# Residue replacements in a minibinder for a DUF952 protein

The target is a DUF952 domain-containing protein from Micromonosporaceae.

Target sequence: MLIYKILLPAEWAEFESAGRFDGSPFDHSSGFIHCSSRAQVGATALRFFAQEPALVVVALDAGLLGAAVRWEDTSDGGSFPHVYSALPRDAVVAVHHVPGASSVDDVLGRG

Starting minibinder sequence: SRRKRRFRREMRRLFREFREAIKAGDKARAREIAERIEEALERARVKSELSRAIARTLAMVIEYGGEERSLELLEKYYRKFMRSV

The two are predicted to dock like this:
């Protein structure tokens, strides 16, 4: 099963270089890394990253993340995958370079 | 300058009102205030990267709630922004 993390391009560059992603500043303030399902990731990008000129969306193998993945409800409904560990590079199964939040669903496809 | 002092006073008021709205659970009010903050940031044009980080953090605090650590992050961005104006 795949889950998705929206990254700023500089965050992806650091993730790739370090071999792991420790979380954005907001992830640190939350105590876990915020991820999305395939159905959620497009809307999440539009909600929080609408002003970004470019994004990197990584697909992660939740099976490789194991028990660190917790599906937790938000106040607006829907269960979101939260990852209570760093993301290892080895869990990344695809890297999508996206020219803006509105292109996320098209770039990732319906597939 | 006088324009800069007025802008700083406005921003300080808006950030305080945002925190109060979040603590009151008033998401509609918080969204209104966040929009005003974003408009003021656009007018300032100081740093687009910092302005985008502030806007994103405001939206995330509204969506996920105002945990003290998330409000501290917003305060950190506010102080960084105010030093740049």
């Amino acid at each position: 099963m795949l889950i998705y993390k929206i990254l700023l391009p500089a965050e992806w560059a650091e993730f790739e270089s370090a071999g792991r992603f420790d979380g954005s500043p907001f992830d640190h303030s939350s105590g876990f890394i915020h991820c999305s399902s395939r159905a959620q990731v497009g809307a999440t990008a539009l909600r929080f990253f609408a002003q970004e000129p470019a994004l990197v969306v990584v697909a992660l193998d939740a099976g490789l993340l194991g028990a660190a993945v917790r599906w937790e409800d938000t106040s607006d409904g829907g269960s979101f995958p939260h990852v209570y560990s760093a993301l290892p590079r080895d869990a990344v199964v695809a890297v999508h370079h996206v020219p803006g939040a509105s292109s996320v669903d098209d770039v990732l496809g319906r597939g | 300058s006088r324009r800069k002092r007025r802008f700083r006073r406005e921003m300080r008021r808006l950030f305080r009102e945002f925190r109060e709205a979040i603590k009151a659970g008033d998401k509609a009010r918080a969204r209104e205030i966040a929009e005003r903050i974003e408009e003021a940031l656009e007018r300032a044009r100081v740093k687009s990267e910092l302005s985008r980080a502030i806007a994103r953090t405001l939206a995330m605090v509204i969506e996920y709630g105002g945990e003290e650590r998330s409000l501290e992050l917003l305060e950190k961005y506010y102080r960084k922004f105010m030093r740049s104006v």

All structures and binding effects described here are predicted by computation, not measured at the bench.

## K27N/V61A

In the K27N/V61A variant, the predicted bond with the target is far weaker than in the starting sequence, which remains our working design. Binder Lys27, on helix 2, hydrogen-bonds to target Ser75, while Val61, on helix 3, only grazes target Phe26. The variant has no reliable bound arrangement, so we cannot trace the loss to either replacement.

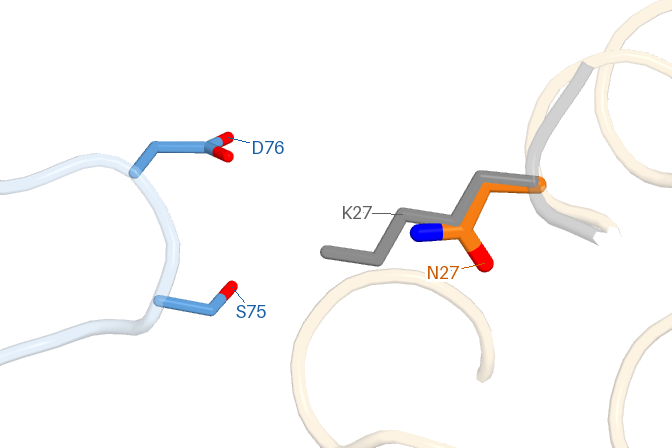
K27N overlaid on the earlier pose near target Ser75 and Asp76, with the old side chain gray, the new one orange and target residues blue. In every panel, a dashed line is a polar contact in that particular model; some don't hold up in repeat predictions, and the text doesn't count them.

## K27E/L73Q

Here's the takeaway for K27E/L73Q: predicted binding deteriorates sharply. Binder Leu73, on helix 4, lies against target Pro25 and Phe26, a nonpolar surface that should suit glutamine less well. Position 27 also reverses its charge near target Asp76. Either could hurt, but the modelled complex is too uncertain to tell.

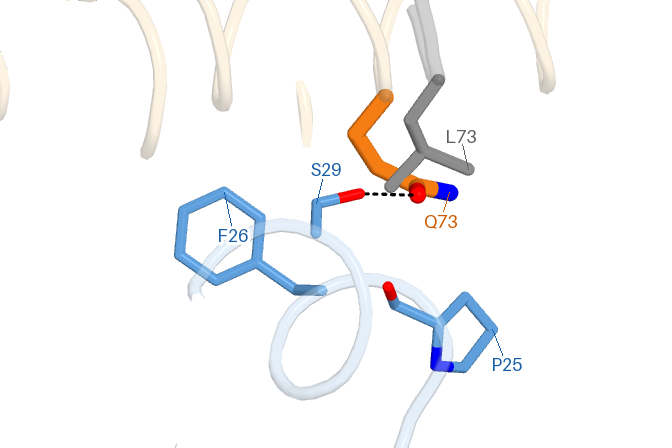
L73Q beside target Pro25, Phe26 and Ser29.

## K27L/Y64E

The modelled grip of the K27L/Y64E variant on the target loosens greatly. Binder Tyr64, on helix 3, nestles among the rings of target Phe26, His34 and Phe48, where a carboxylate would probably be costly to bury. Leucine at 27 also cannot form lysine's side-chain hydrogen bond. Without a dependable pose, both explanations remain inferences.

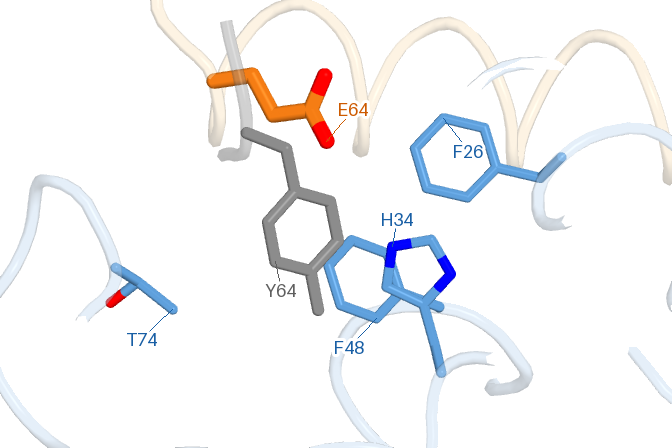
Y64E with target Phe26, His34, Phe48 and Thr74.

## K27Q/M60I

With K27Q/M60I, the computed bond is much weaker than in the working design. Binder Met60 reaches from helix 3 to target Phe26, Phe48 and Phe49; the shorter, branched isoleucine misses Phe49. Binder Gln27 finds no lasting partner, Tyr64 leaves target Phe48, and Ser70 loses its hydrogen bond to target Ser29. A new hydrogen bond from binder Glu38 to target Gln51 apparently cannot compensate.

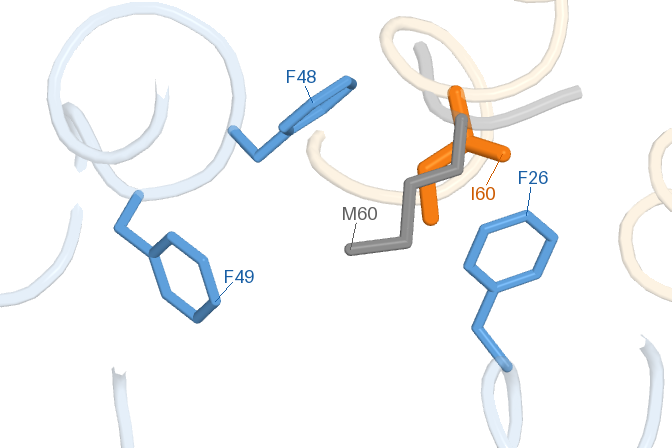
M60I with target Phe26, Phe48 and Phe49.

## T57Y/E63N

For T57Y/E63N, the prediction is that binding deteriorates badly. Binder Thr57, on helix 3, only brushes target Phe26, whereas tyrosine covers Pro25, Phe26 and Ser29 and hydrogen-bonds to the last. But binder Leu73 loses Pro25 and Phe26, and Tyr64 loses target His34, so the new ring may simply displace existing packing. Further along helix 3, Asn63 reduces Glu63's salt bridge with target Arg47 to a hydrogen bond.

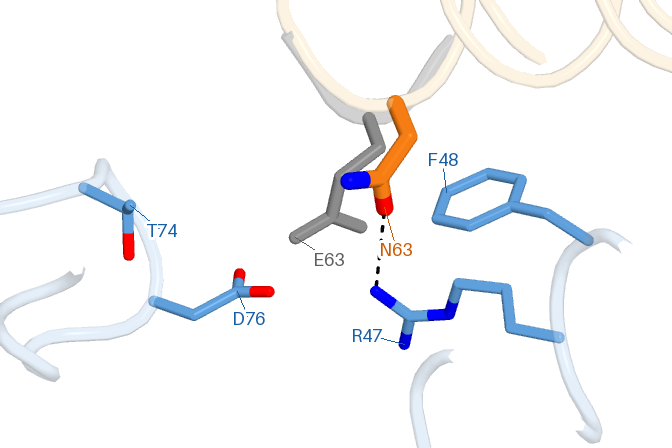
E63N near target Arg47, Phe48, Thr74 and Asp76.

## V61W/R69N

The predicted grip of V61W/R69N loosens drastically. Binder Arg69, on helix 4, rests against target Ser29, and Val61 sits at the edge of target Phe26. Tryptophan may be too bulky there, or asparagine a poor partner for Ser29, but the variant cannot be placed on the target with confidence.

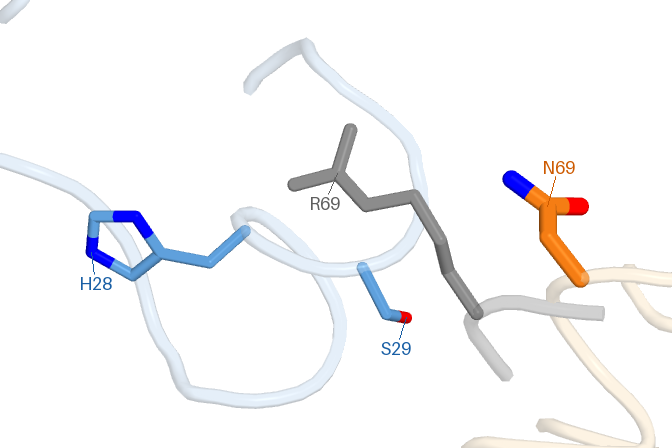
R69N overlaid on the earlier pose, beside target His28 and Ser29.

## E63Q/S70L

In the E63Q/S70L variant, the modelled bond is far weaker than in the working design. Binder Gln63 hydrogen-bonds to target Asp76 and makes a backbone hydrogen bond with Ser75, but gives up the Arg47 salt bridge. Binder Leu70 trades serine's hydrogen bond to target Ser29 for glancing contacts, and Met60 slips off target Phe49. Both the lost charge and the added bulk are plausible causes.

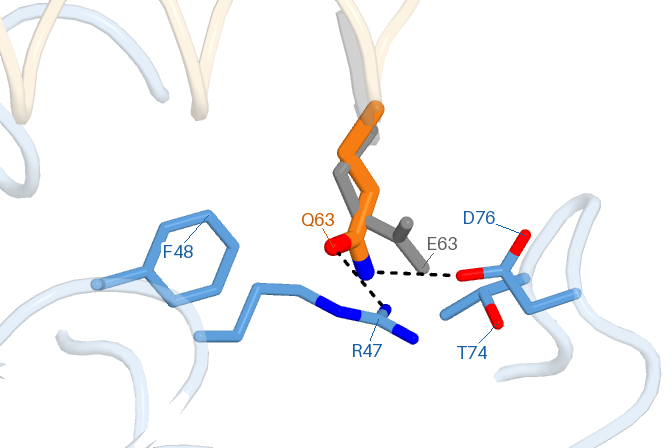
E63Q with target Arg47, Phe48, Thr74 and Asp76.

## R52K/A59M

The takeaway for R52K/A59M is that computed binding deteriorates. On helix 3, binder Lys52 keeps arginine's salt bridge to target Glu52 but no longer lies against Gln51, while Met59 meets target Phe48, as alanine does. Binder Arg56 gains a hydrogen bond to the Phe48 backbone, yet binder Glu49 now sits near target Glu52, and that repulsion may add to the cost of the lost packing.

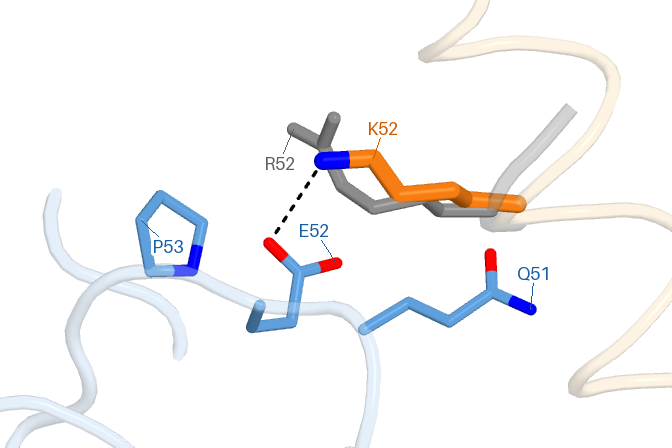
R52K beside target Gln51, Glu52 and Pro53.

## K27Y/S70A

The expected grip of K27Y/S70A neither tightens nor loosens appreciably, and the working design stays. The binder gives up hydrogen bonds to target Ser75 and Ser29, along with Met60's contact with target Phe49, while Ala70 settles against target Phe26. Either these losses are cheap or the new packing offsets them. Lys27 thus appears dispensable here, which casts suspicion on the replacements paired with it earlier.

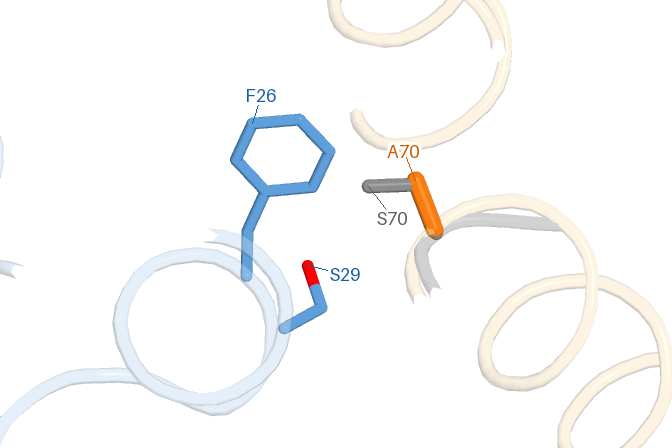
S70A beside target Phe26 and Ser29.

## I54V/A59L

In the I54V/A59L variant, the predicted bond with the target is stronger, and this becomes the working design. Binder position 54, on helix 3, makes no sustained target contact before or after. Leu59 retains alanine's partner, target Phe48, and plausibly covers more of its ring, although an effect of Val54 within the binder cannot be excluded.

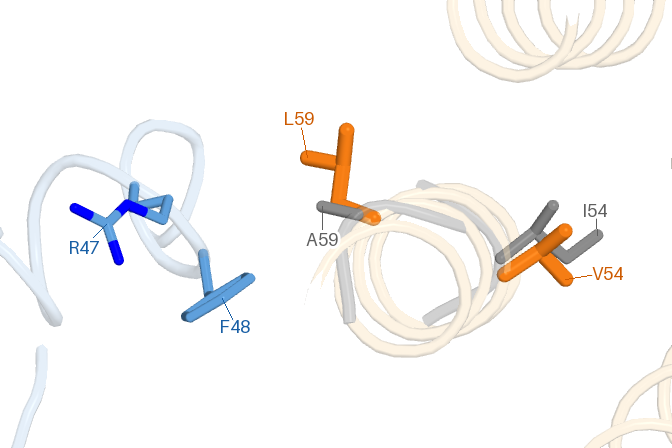
A59L and I54V, shown with target Arg47 and Phe48.

## R52P/T57I

For R52P/T57I, modelled binding deteriorates severely. Proline cannot reproduce binder Arg52's salt bridge to target Glu52 and, lacking a backbone NH, may distort helix 3, which carries most of the interface. Isoleucine at 57 adds nonpolar bulk near target Phe26, but no trustworthy complex emerges to show its effect.

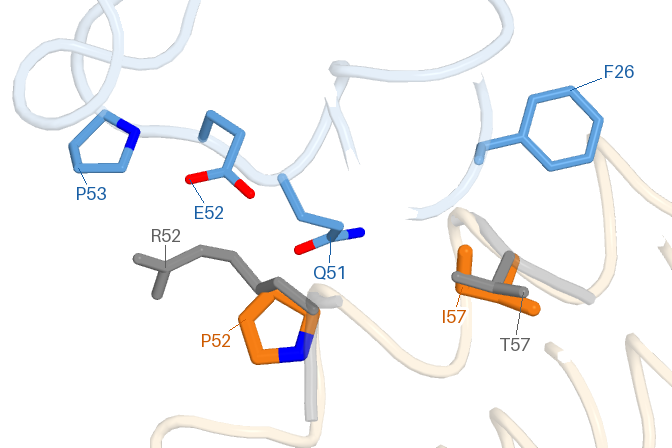
R52P and T57I with target Phe26, Gln51, Glu52 and Pro53.

## Y64N/S70R

The computed grip of Y64N/S70R loosens greatly. Asparagine is probably too small and polar to replace binder Tyr64 against target Phe26, His34 and Phe48, and arginine may crowd the spot where Ser70 hydrogen-bonds to target Ser29. The variant's placement is too uncertain to check either idea.

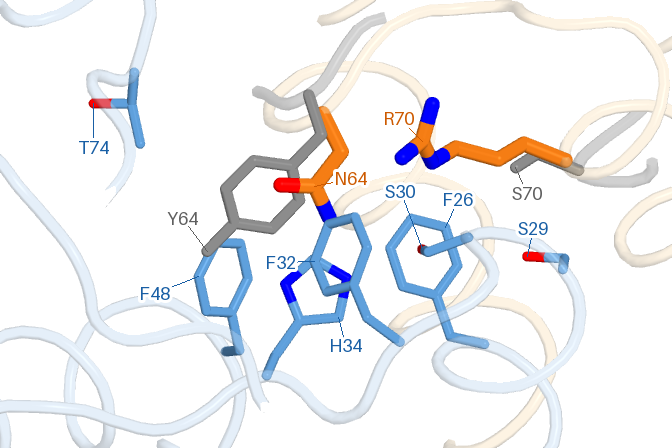
Y64N and S70R overlaid on the earlier pose, with target Phe26, Ser29, His34, Phe48 and their neighbours.

## V61I/R69S

With V61I/R69S, the modelled bond is stronger than in the working design, and both replacements are carried forward. Binder Ile61 still only skims target Phe26. Ser69 keeps the contact with target Ser29 and adds a hydrogen bond to its backbone. Binder Glu63 also gains contact with target Asp76 and a backbone hydrogen bond with Ser75, while binder Tyr64 reaches target Thr74. This suggests closer seating, though neither replacement can take the credit alone.

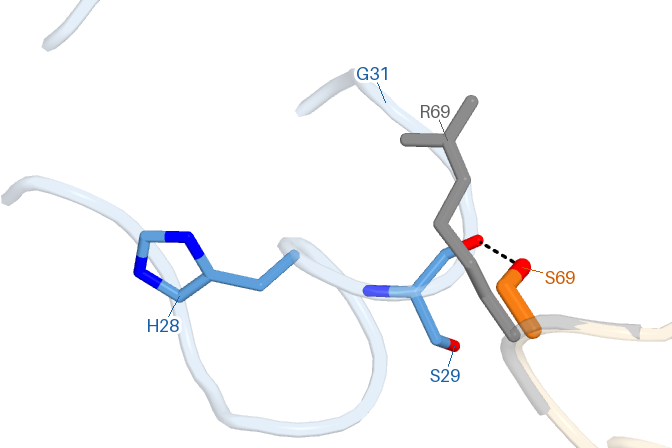
R69S beside target His28, Ser29 and Gly31.

## L50A/E63V

Here's the takeaway for L50A/E63V: predicted binding deteriorates steeply. Binder Val63 still touches target Arg47 and Phe48, but the Arg47 salt bridge goes, as does one that the working design now has between binder Lys27 and target Asp76. Position 50, on helix 3, has no regular target partner in either form, so trimming it may instead undermine the binder's own packing.

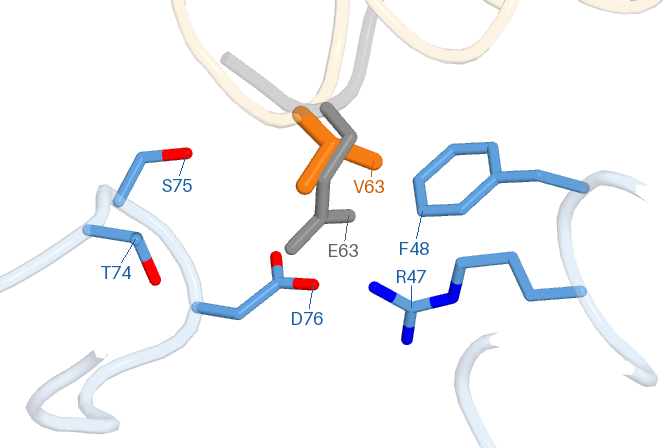
E63V with target Arg47, Phe48, Thr74, Ser75 and Asp76.

## E63V/E67N

The modelled grip of E63V/E67N is about unchanged, and the working design stays. The same salt bridges disappear, together with binder Ser69's hydrogen bond and Leu73's contact with target Phe26. However, Asn67, in a binder loop, hydrogen-bonds to the backbone of target Ser29, where Glu67 has no stable contact. Valine at 63 is therefore tolerable in some settings: perhaps Asn67 compensates here, or Ala50 does the damage in the preceding design.

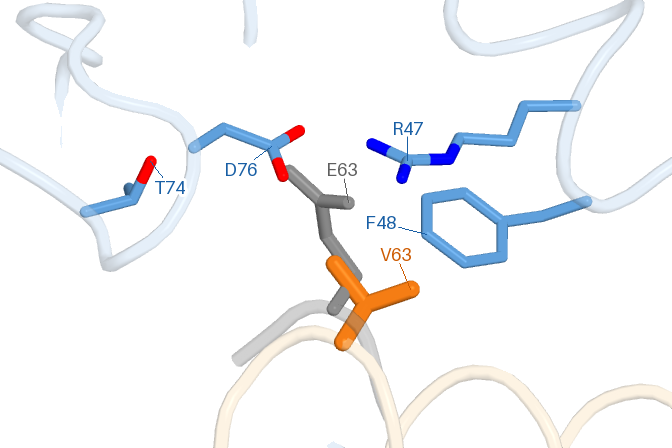
E63V near target Arg47, Phe48, Thr74 and Asp76.

## R52H/E63D

In the R52H/E63D variant, the predicted bond is about as strong as in the working design, which is retained. Binder Asp63 preserves the salt bridge to target Arg47, while His52 keeps target Gln51 but loses Glu52. Binder Lys27 loses its bridge to target Asp76, and binder Arg31 approaches the like-charged Arg47. A new hydrogen bond from binder Arg56 to the backbone of target Phe48 may help balance these costs.

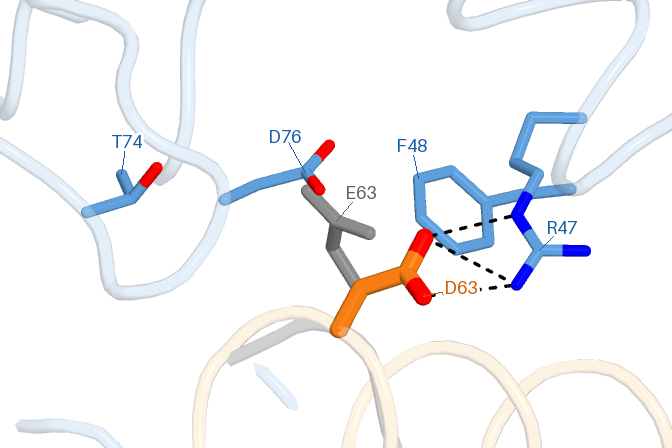
E63D with target Arg47, Phe48, Thr74 and Asp76.

## K27H/R56Y

For K27H/R56Y, computed binding deteriorates sharply. Binder Arg56, on helix 3, does double duty, lying along target Leu8, Phe48 and Phe49 while pairing its charge with Glu52. Tyrosine cannot supply that charge, and histidine at 27 may not reach target Ser75 and Asp76. Arg56 seems the greater loss, but there is no reliable pose to confirm it.

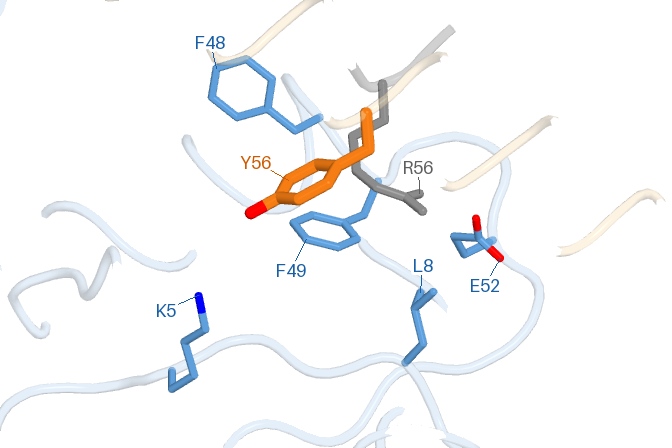
R56Y with target Lys5, Leu8, Phe48, Phe49 and Glu52.

## E63D/Y64K

The predicted grip of E63D/Y64K loosens greatly. Binder Asp63 still pairs with target Arg47, but Lys64 merely brushes target Phe26, giving up tyrosine's contacts with His34, Phe48 and Thr74. Binder Ser69 and Leu73 also lose target Ser29 and Pro25, respectively. Since Asp63 is tolerated alongside His52, removal of the aromatic ring is the likelier cause.

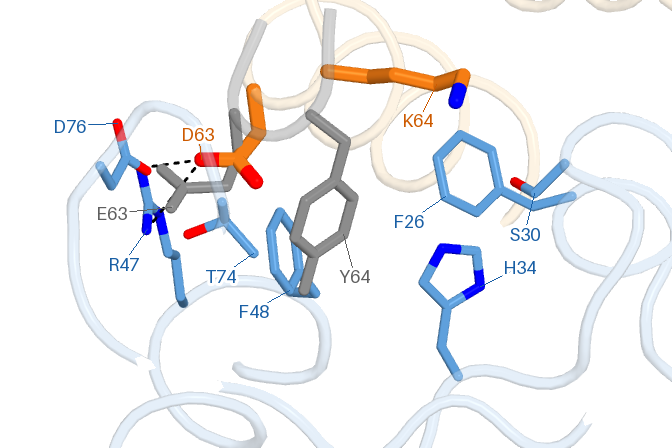
E63D and Y64K with target Phe26, His34, Arg47, Phe48 and their neighbours.

## I54V/A59L/V61I/R69S

The best design overall carries these four replacements. It is predicted to bind better than the start, with a confidently modelled interface.

Final sequence: SRRKRRFRREMRRLFREFREAIKAGDKARAREIAERIEEALERARVKSELSRAVARTLLMIIEYGGEESSLELLEKYYRKFMRSV

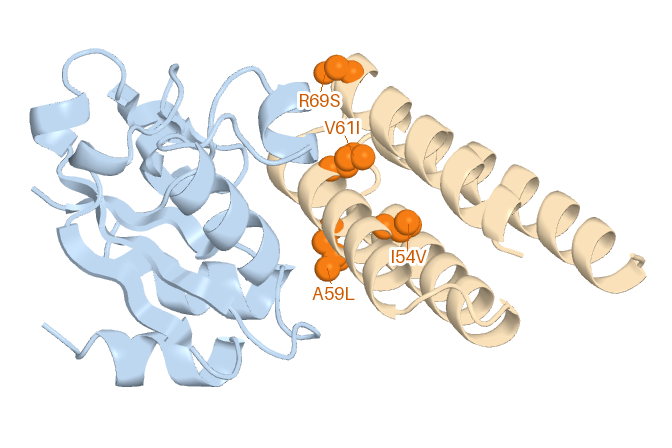
The whole final complex, with the target pale blue, the binder pale orange and side chains that differ from the start as orange spheres.

## What this target wants from a binder

The predictions favor nonpolar coverage of target Phe26, Phe48 and Phe49. The binder provides it with leucine at 59, a long, flexible methionine at 60 and an aromatic ring at 64, while Leu73 covers target Pro25 and Phe26.

Around that patch, they favor complementary polar groups: binder Arg52 and Arg56 toward target Glu52, an acid at 63 toward target Arg47, Lys27 toward target Ser75 and Asp76, and a small hydrogen-bonding residue at 69 beside target Ser29. Binder positions 27, 52 and 63 allow some substitution, depending on what accompanies it.

The changes to avoid are charged or small polar residues at 64, a polar residue at 73, loss of Arg56 or Met60, proline in helix 3, tyrosine at 57, tryptophan at 61 and large side chains at 70. Because every design changes two positions together, each of these preferences remains an inference.